The target is endoribonuclease YbeY from Verrucomicrobiota, a bacterial enzyme involved in ribosomal RNA maturation. The site spans several β-strands and the loops and helices beside them.

Target sequence: MDRPHIHVRNAQRTISLNLRSLQCFAANALDLVWQRRCAASEIASLSDIPVSIVSDRRIAQLHEQFCDVRGPTDVLTFQHGEIVISAEAAARQGRAFRSPVEREIRLYLIHGLLHLAGYDDTRPRARAVMQRVQRSVLDSALEQERGGVV

Starting minibinder, 83 residues: DIEEVKKLMEKVYDKIRSFKKKRDDDDDDDDDDDDREERIFLIKQLLQIVKFLLKALRNGKKSKLTNLIKALERKLEEWDEAN

Backbone model:
């Protein structure tokens, strides 16, 4: 069974990003999430997981179009395997929690991957499980990035 | 709605055929590599959405069809804008 290929593109210029670092992180995060995928998930049916880092304006358009809710959101995950992340939402979250923007984007990326892998955050217990796995994946992927392992 | 899916699939095939014809006729130039890679990426996304549409039709998952149709329409629009 072949793991999908993840590809990160930057479609906004307001927030400065290290795209090469994010691409590397995304590949590591996908490997970790793949190992923890739910049996019923459709992530194994994907060939590609495109990740687009966009503006608030762009994600608000998508949010209204697909969810019929006005306003921006932080991350959208599509059943066909696409993940869309607002760089500006990550920046606001980073200011609120005194955290780097790139850490917040990494958290959103893992959140999207976990949704594709069958995790759910609509109920309190499921949300707690998803948050725990998200933290574990983040810690492991960051360690791989810092430890000089590419 | 199967007729809407047929129309969208015909549009996808038209884009693929147009892309292949342009590549056959045009042997130039290196400055188009980023644009060509973006178009290839969009084609892969179109095909993945079609794969999920056909799976949803085969399995009778009507609740998934509406959003998959919207996603395909969005990607066709992105193709038209990128071209």
């Amino acid at each position: 069974m072949d793991r999908p290929h993840i590809h990160v593109r930057n479609a906004q210029r307001t927030i400065s990003l290290n795209l090469r670092s994010l691409q590397c992180f995304a590949a590591n995060a996908l490997d970790l999430v793949w190992q923890r995928r739910c049996a019923a998930s459709e992530i194994a049916s994907l060939s590609d997981i495109p990740v687009s880092i966009v503006s608030d304006r762009r994600i608000a358009q998508l949010h209204e179009q697909f969810c019929d809710v006005r306003g921006p959101t932080d991350v959208l995950t599509f059943q066909h395997g696409e993940i869309v992340i607002s760089a500006e939402a990550a920046a606001r979250q980073g200011r609120a929690f005194r955290s780097p923007v790139e850490r917040e984007i990494r958290l959103y990326l893992i959140h999207g991957l976990l949704h594709l892998a069958g995790y759910d955050d609509t109920r309190p217990r499921a949300r707690a499980v998803m948050q725990r796995v998200q933290r574990s994946v983040l810690d492991s992927a960051l360690e791989q990035e810092r430890g000089g392992v590419v | 709605d199967i007729e809407e899916v047929k129309k969208l699939m015909e549009k996808v095939y038209d884009k693929i055929r147009s892309f292949k014809k342009k590549r056959d006729d045009d042997d130039d130039d290196d400055d188009d590599d980023d644009d060509r890679e973006e178009r290839i990426f969009l084609i892969k996304q179109l095909l993945q959405i079609v794969k999920f549409l056909l799976k949803a039709l085969r399995n009778g998952k009507k609740s998934k069809l509406t959003n998959l149709i919207k996603a395909l329409e969005r990607k066709l629009e992105e193709w038209d804008e990128a071209n």

All structures and binding outcomes described here are computed predictions, with no laboratory measurement behind them.

The binder's second helix lies across target residues H7, R9, P50 and H80 and the stretch from S45 to D48. Its third helix meets target Q79 and E82 and a helical face bearing R58, L62, Q65 and F66. Each mutant is compared with the parent sequence, meaning the best design so far.

The first mutant combines F41Y and F52V and is predicted to improve binding. Tyrosine keeps the ring contacts with target H7 and P50 and also reaches R9. At position 52, phenylalanine rests against target S45 and L46, whereas the smaller valine meets H80. Either change could account for the gain, and both enter the parent sequence.

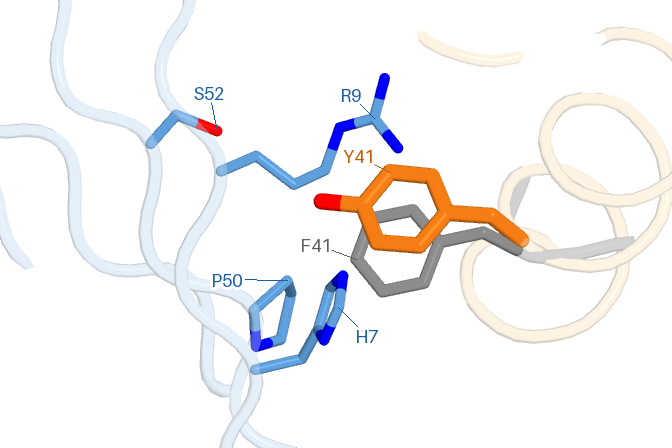
F41Y beside target H7, R9, P50 and S52, with the old side chain gray, the new one orange and target residues blue. Each close-up shows one of several predicted models, with close polar atoms joined by dashes; a bond that most other predictions lack is treated as absent in the text.

When Y41F is paired with A71F, predicted binding is sharply reduced. In the parent sequence, Y41 covers target H7, R9 and P50, and A71 touches target F66. The mutant cannot be placed reliably on the target, so there are no new contacts to explain the loss. It is set aside.

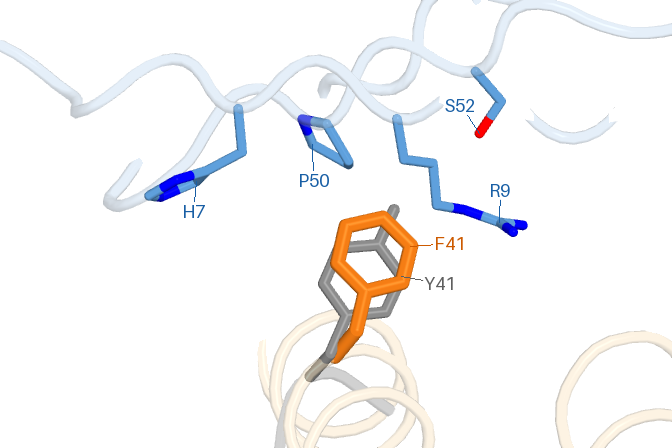
Y41F with target H7, R9, P50 and S52.

D1G, Y41F and K44I together are predicted to be beneficial. Position 1 lies in a loop with no lasting target contact, and phenylalanine at 41 keeps the same neighbours as tyrosine. The clearest difference is at 44, where lysine only grazes target D48 but isoleucine settles against it. Binder E78 also fits more closely against target R58. Better packing is a plausible cause, although no swap is isolated. All three are carried forward.

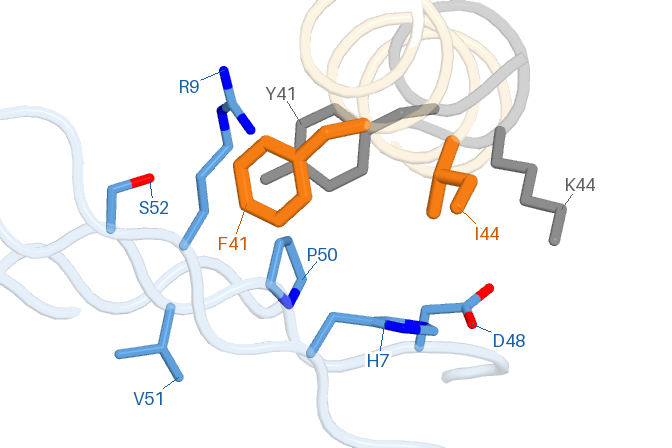
Y41F and K44I among target H7, R9, D48 and P50.

For A71F with R74M, the predicted effect is positive. Alanine at 71 reaches only target F66, while phenylalanine extends to F78, H80 and E82, occupying a largely aromatic patch. Methionine preserves the contacts of position 74 with target L62 and F66 and removes a positive charge near R58. Elsewhere, binder Q45 gains a hydrogen bond to target E82, while binder K75 loses its salt bridge to E82 and sits near target R9 and R58.

Both swaps are kept. The parent sequence now contains F41 and F71, the pair that fared so poorly earlier, which suggests that their effect depends on the surrounding sequence.

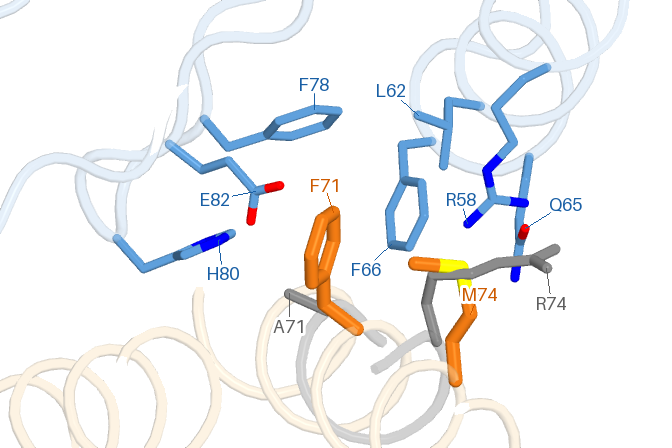
A71F and R74M with target R58, L62, F66, F78, H80 and E82.

E38D leaves predicted binding essentially unchanged. The shorter acid on the second helix still forms a salt bridge with target R9, although it no longer lies against that side chain. Binder K51 also loses its hydrogen bond to the backbone of target S45. Keeping the charge pair may be enough here, and the parent sequence retains E38.

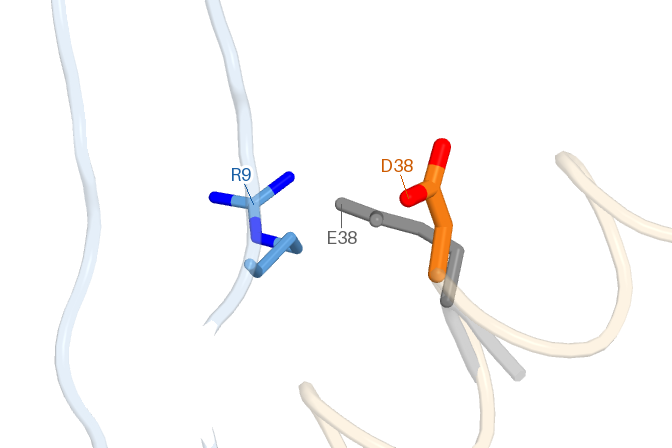
E38D next to target R9.

The swap I49E is predicted to impair binding. Both side chains touch target H80 from the second helix, but glutamate brings a negative charge close to target E82. Binder K75 regains its salt bridge with E82, while binder E38 loses its own with R9. Repulsion and the cost of partly burying a charge are likely causes, and I49 stays.

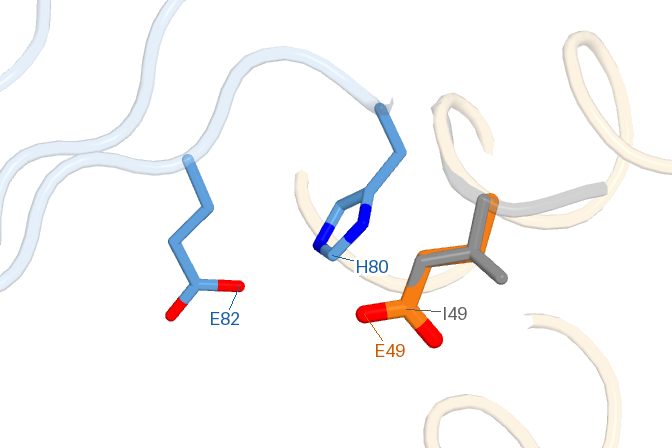
I49E near target H80 and E82.

With K75Y, on the third helix, predicted binding is improved. Lysine holds a positive charge near target R9 and R58. Tyrosine is neutral, lies against target E82 and forms a hydrogen bond to it, although binder F71 gives up its contact with that residue. The gain probably reflects both relief of repulsion and the new polar contact. Y75 joins the parent sequence.

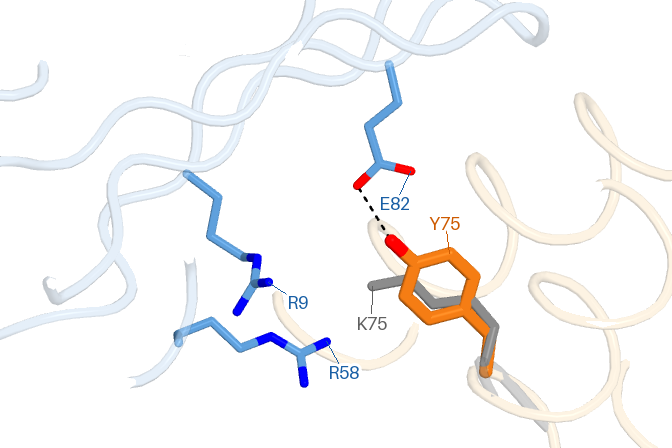
K75Y with target R9, R58 and E82.

The combination of F41Q, K51N and Y75H is predicted to be strongly deleterious. It alters the ring over target H7, R9 and P50, the lysine that hydrogen-bonds to target S45 and S47, and the tyrosine at target E82. No dependable binding arrangement emerges, so the loss cannot be divided among the swaps. None is kept.

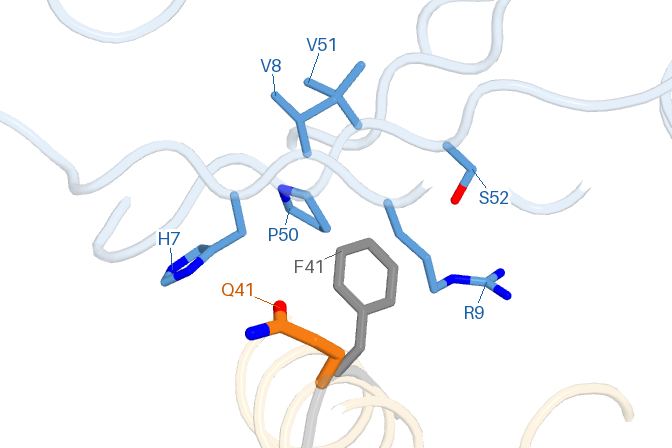
F41Q near target H7, R9 and P50, with the mutant laid onto the parent's pose.

D30G is predicted to be neutral. Neither aspartate nor glycine at this loop position makes a persistent contact with the target, which may be why losing a charge and adding flexibility matter so little. The parent sequence keeps D30.

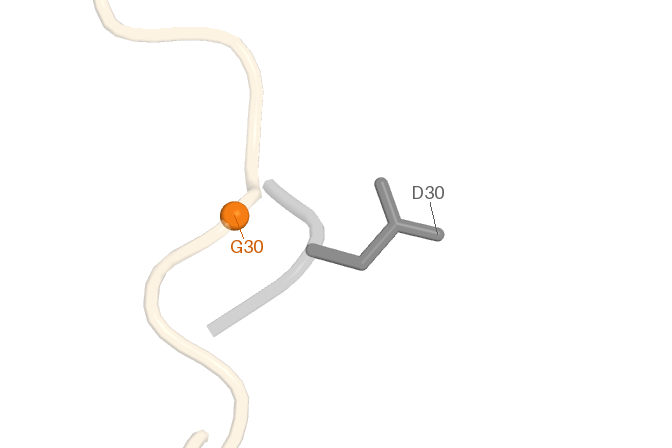
D30G, with no target residue close enough to be drawn.

The predicted effect of N67Q is negligible. Asparagine and glutamine both lean on target F66 from the third helix, and the extra methylene group finds no new partner. The swap is not adopted.

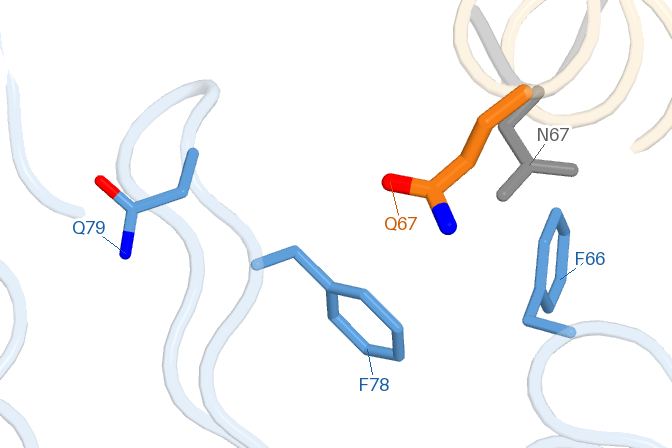
N67Q beside target F66, F78 and Q79.

A mutant carrying I44L, N67R and K70E is predicted to impair binding severely. Leucine at 44 keeps target H7 and D48 and adds P50, and arginine at 67 still touches target F66. Glutamate at 70 also stays against F66 but lacks the lysine's hydrogen bond to the backbone of target Q65, as expected of a carboxylate with no hydrogen to donate. That loss may contribute, but these modest changes do not fully explain so large a drop. The parent sequence stands.

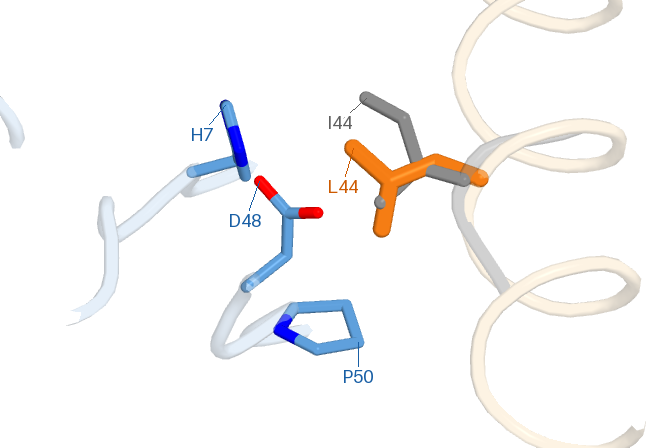
I44L with target H7, D48 and P50.

For F41V with F71Y, the predicted effect is strongly negative. The mutant has no reliable placement, so only the parent's contacts offer clues. Valine may be too short to span target H7, R9 and P50, and a hydroxyl at 71 may fit poorly among target F66, F78 and H80. Either or both could be responsible, and both phenylalanines remain.

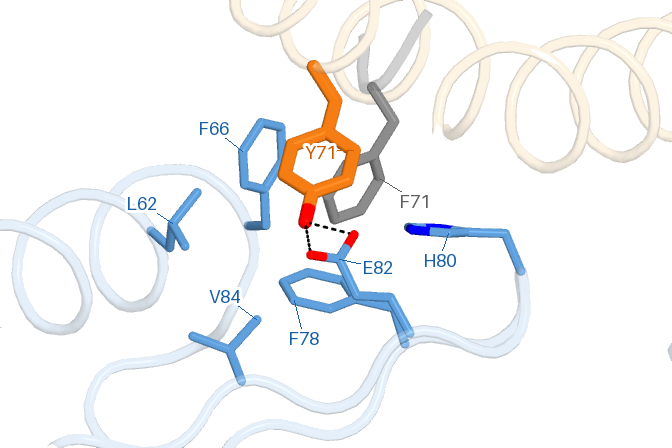
F71Y among target L62, F66, F78, H80, E82 and V84.

Predicted binding is greatly reduced by F41Q, Q48A and N67I together. The binder shifts on the target. Q41 leaves target H7 and P50 for L19 and the backbone of N10, while still touching R9. Alanine at 48 cannot make the glutamine's hydrogen bonds to the backbone of target S47 and D48. Although I67 adds target F78 and H80, binder I44 and I49 lose their contacts with D48 and H80, respectively. New contacts in a displaced binder apparently do not make up for the old ones, and the mutant is discarded.

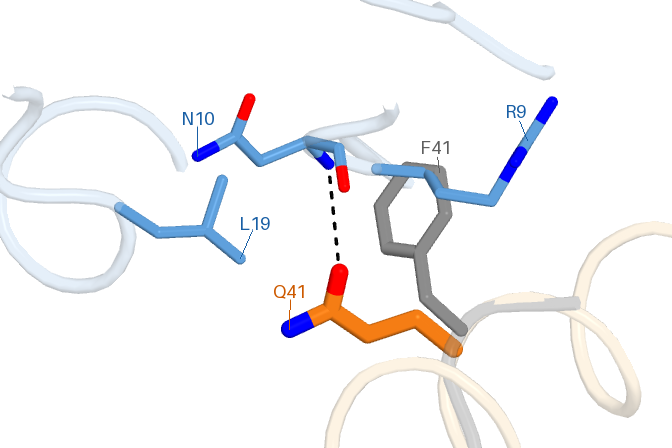
F41Q with target R9, N10 and L19, with the parent binder laid onto the new pose.

Pairing F41Y with K51L is predicted to be highly deleterious. Tyrosine keeps target R9 and P50 and gains a hydrogen bond to the backbone of V51, but leaves H7. Leucine at binder position 51 loses steady contact with the target, giving up the lysine's hydrogen bonds to S47 and the S45 backbone. Since Y41 appears in an earlier beneficial mutant, suspicion falls on K51L, though the background differs and neither swap is tested alone. Both are dropped.

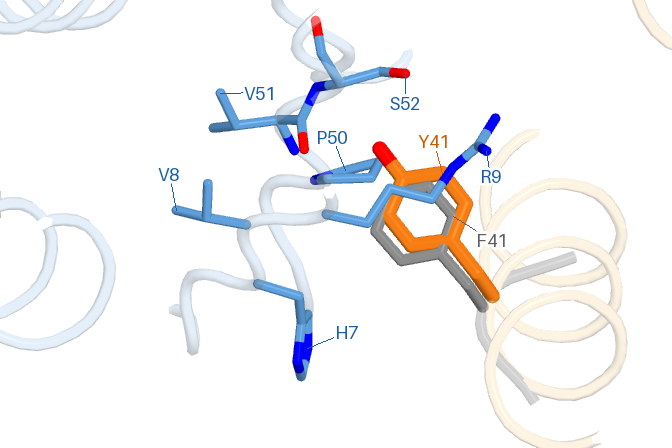
F41Y alongside target H7, R9, P50 and V51.

After K64T, predicted binding is about the same. Lysine lies against target Q79 and shares a backbone hydrogen bond with it, whereas threonine makes no stable contact. This third-helix interaction therefore seems dispensable, but removing it brings no clear gain, and K64 stays.

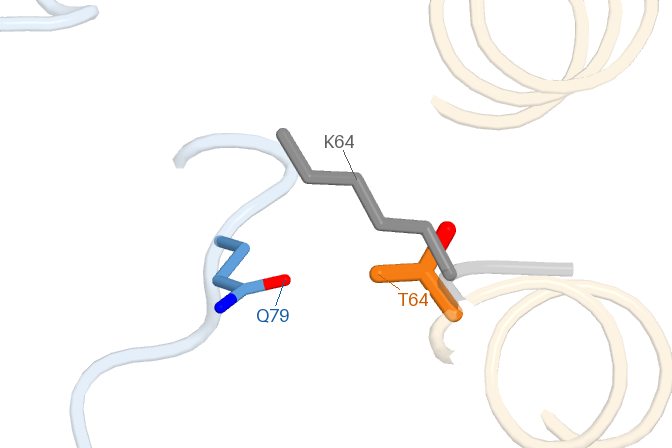
K64T near target Q79.

The swap N67F is predicted to be neutral. Phenylalanine keeps the contact with target F66 and adds F78, and binder K70 comes to rest against target Q65. The contacts do not explain why this extra packing brings no benefit. N67 is retained.

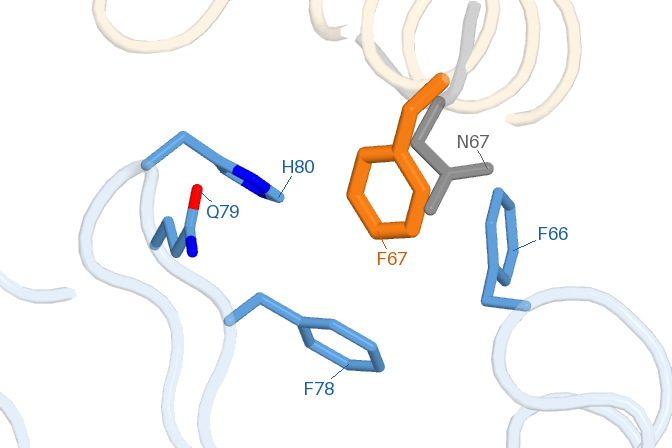
N67F with target F66, F78, Q79 and H80.

The best design overall is the parent sequence established by K75Y. It differs from the start by D1G, K44I, F52V, A71F, R74M and K75Y. Its predicted binding is greatly improved, and its interface is modelled with confidence.

Final sequence: GIEEVKKLMEKVYDKIRSFKKKRDDDDDDDDDDDDREERIFLIIQLLQIVKVLLKALRNGKKSKLTNLIKFLEMYLEEWDEAN

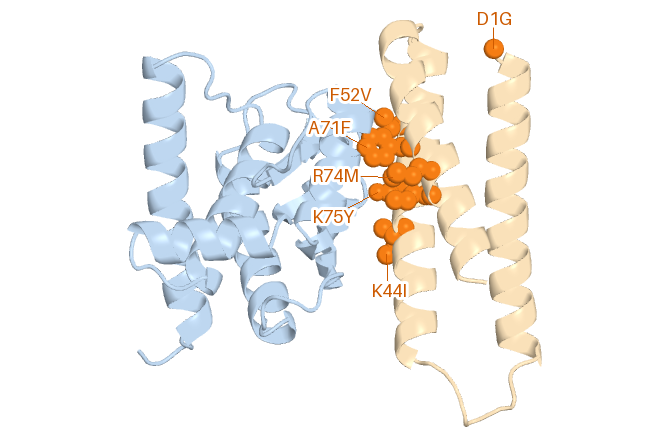
The final complex, with the target pale blue, the binder pale orange and the side chains that differ from the start as orange spheres.

Against this target, the predictions favor two helices that combine nonpolar packing with well-placed hydrogen bonds. On the binder's second helix, they favor an aromatic ring at 41 over target H7, R9 and P50, isoleucine at 44 against H7 and D48, and aliphatic residues at 49 and 52 against H80. Hydrogen-bonding side chains at 48 and 51 engage the target's S45 to D48 stretch. On the third helix, they favor phenylalanine at 71 among target F66, F78 and H80, methionine at 74 against L62 and F66, tyrosine at 75 bonded to E82, and a donor at 70 for the Q65 backbone. Of these preferences, only those at 49 and 75 rest on single swaps.

Binder positions 30, 38, 64 and 67 tolerate the individual swaps tried there. The predictions disfavor an acid at 49 near target E82, a positive charge at 75 near target R9 and R58, and combinations that remove the ring at 41 or the hydrogen bonds made by 48, 51 or 70.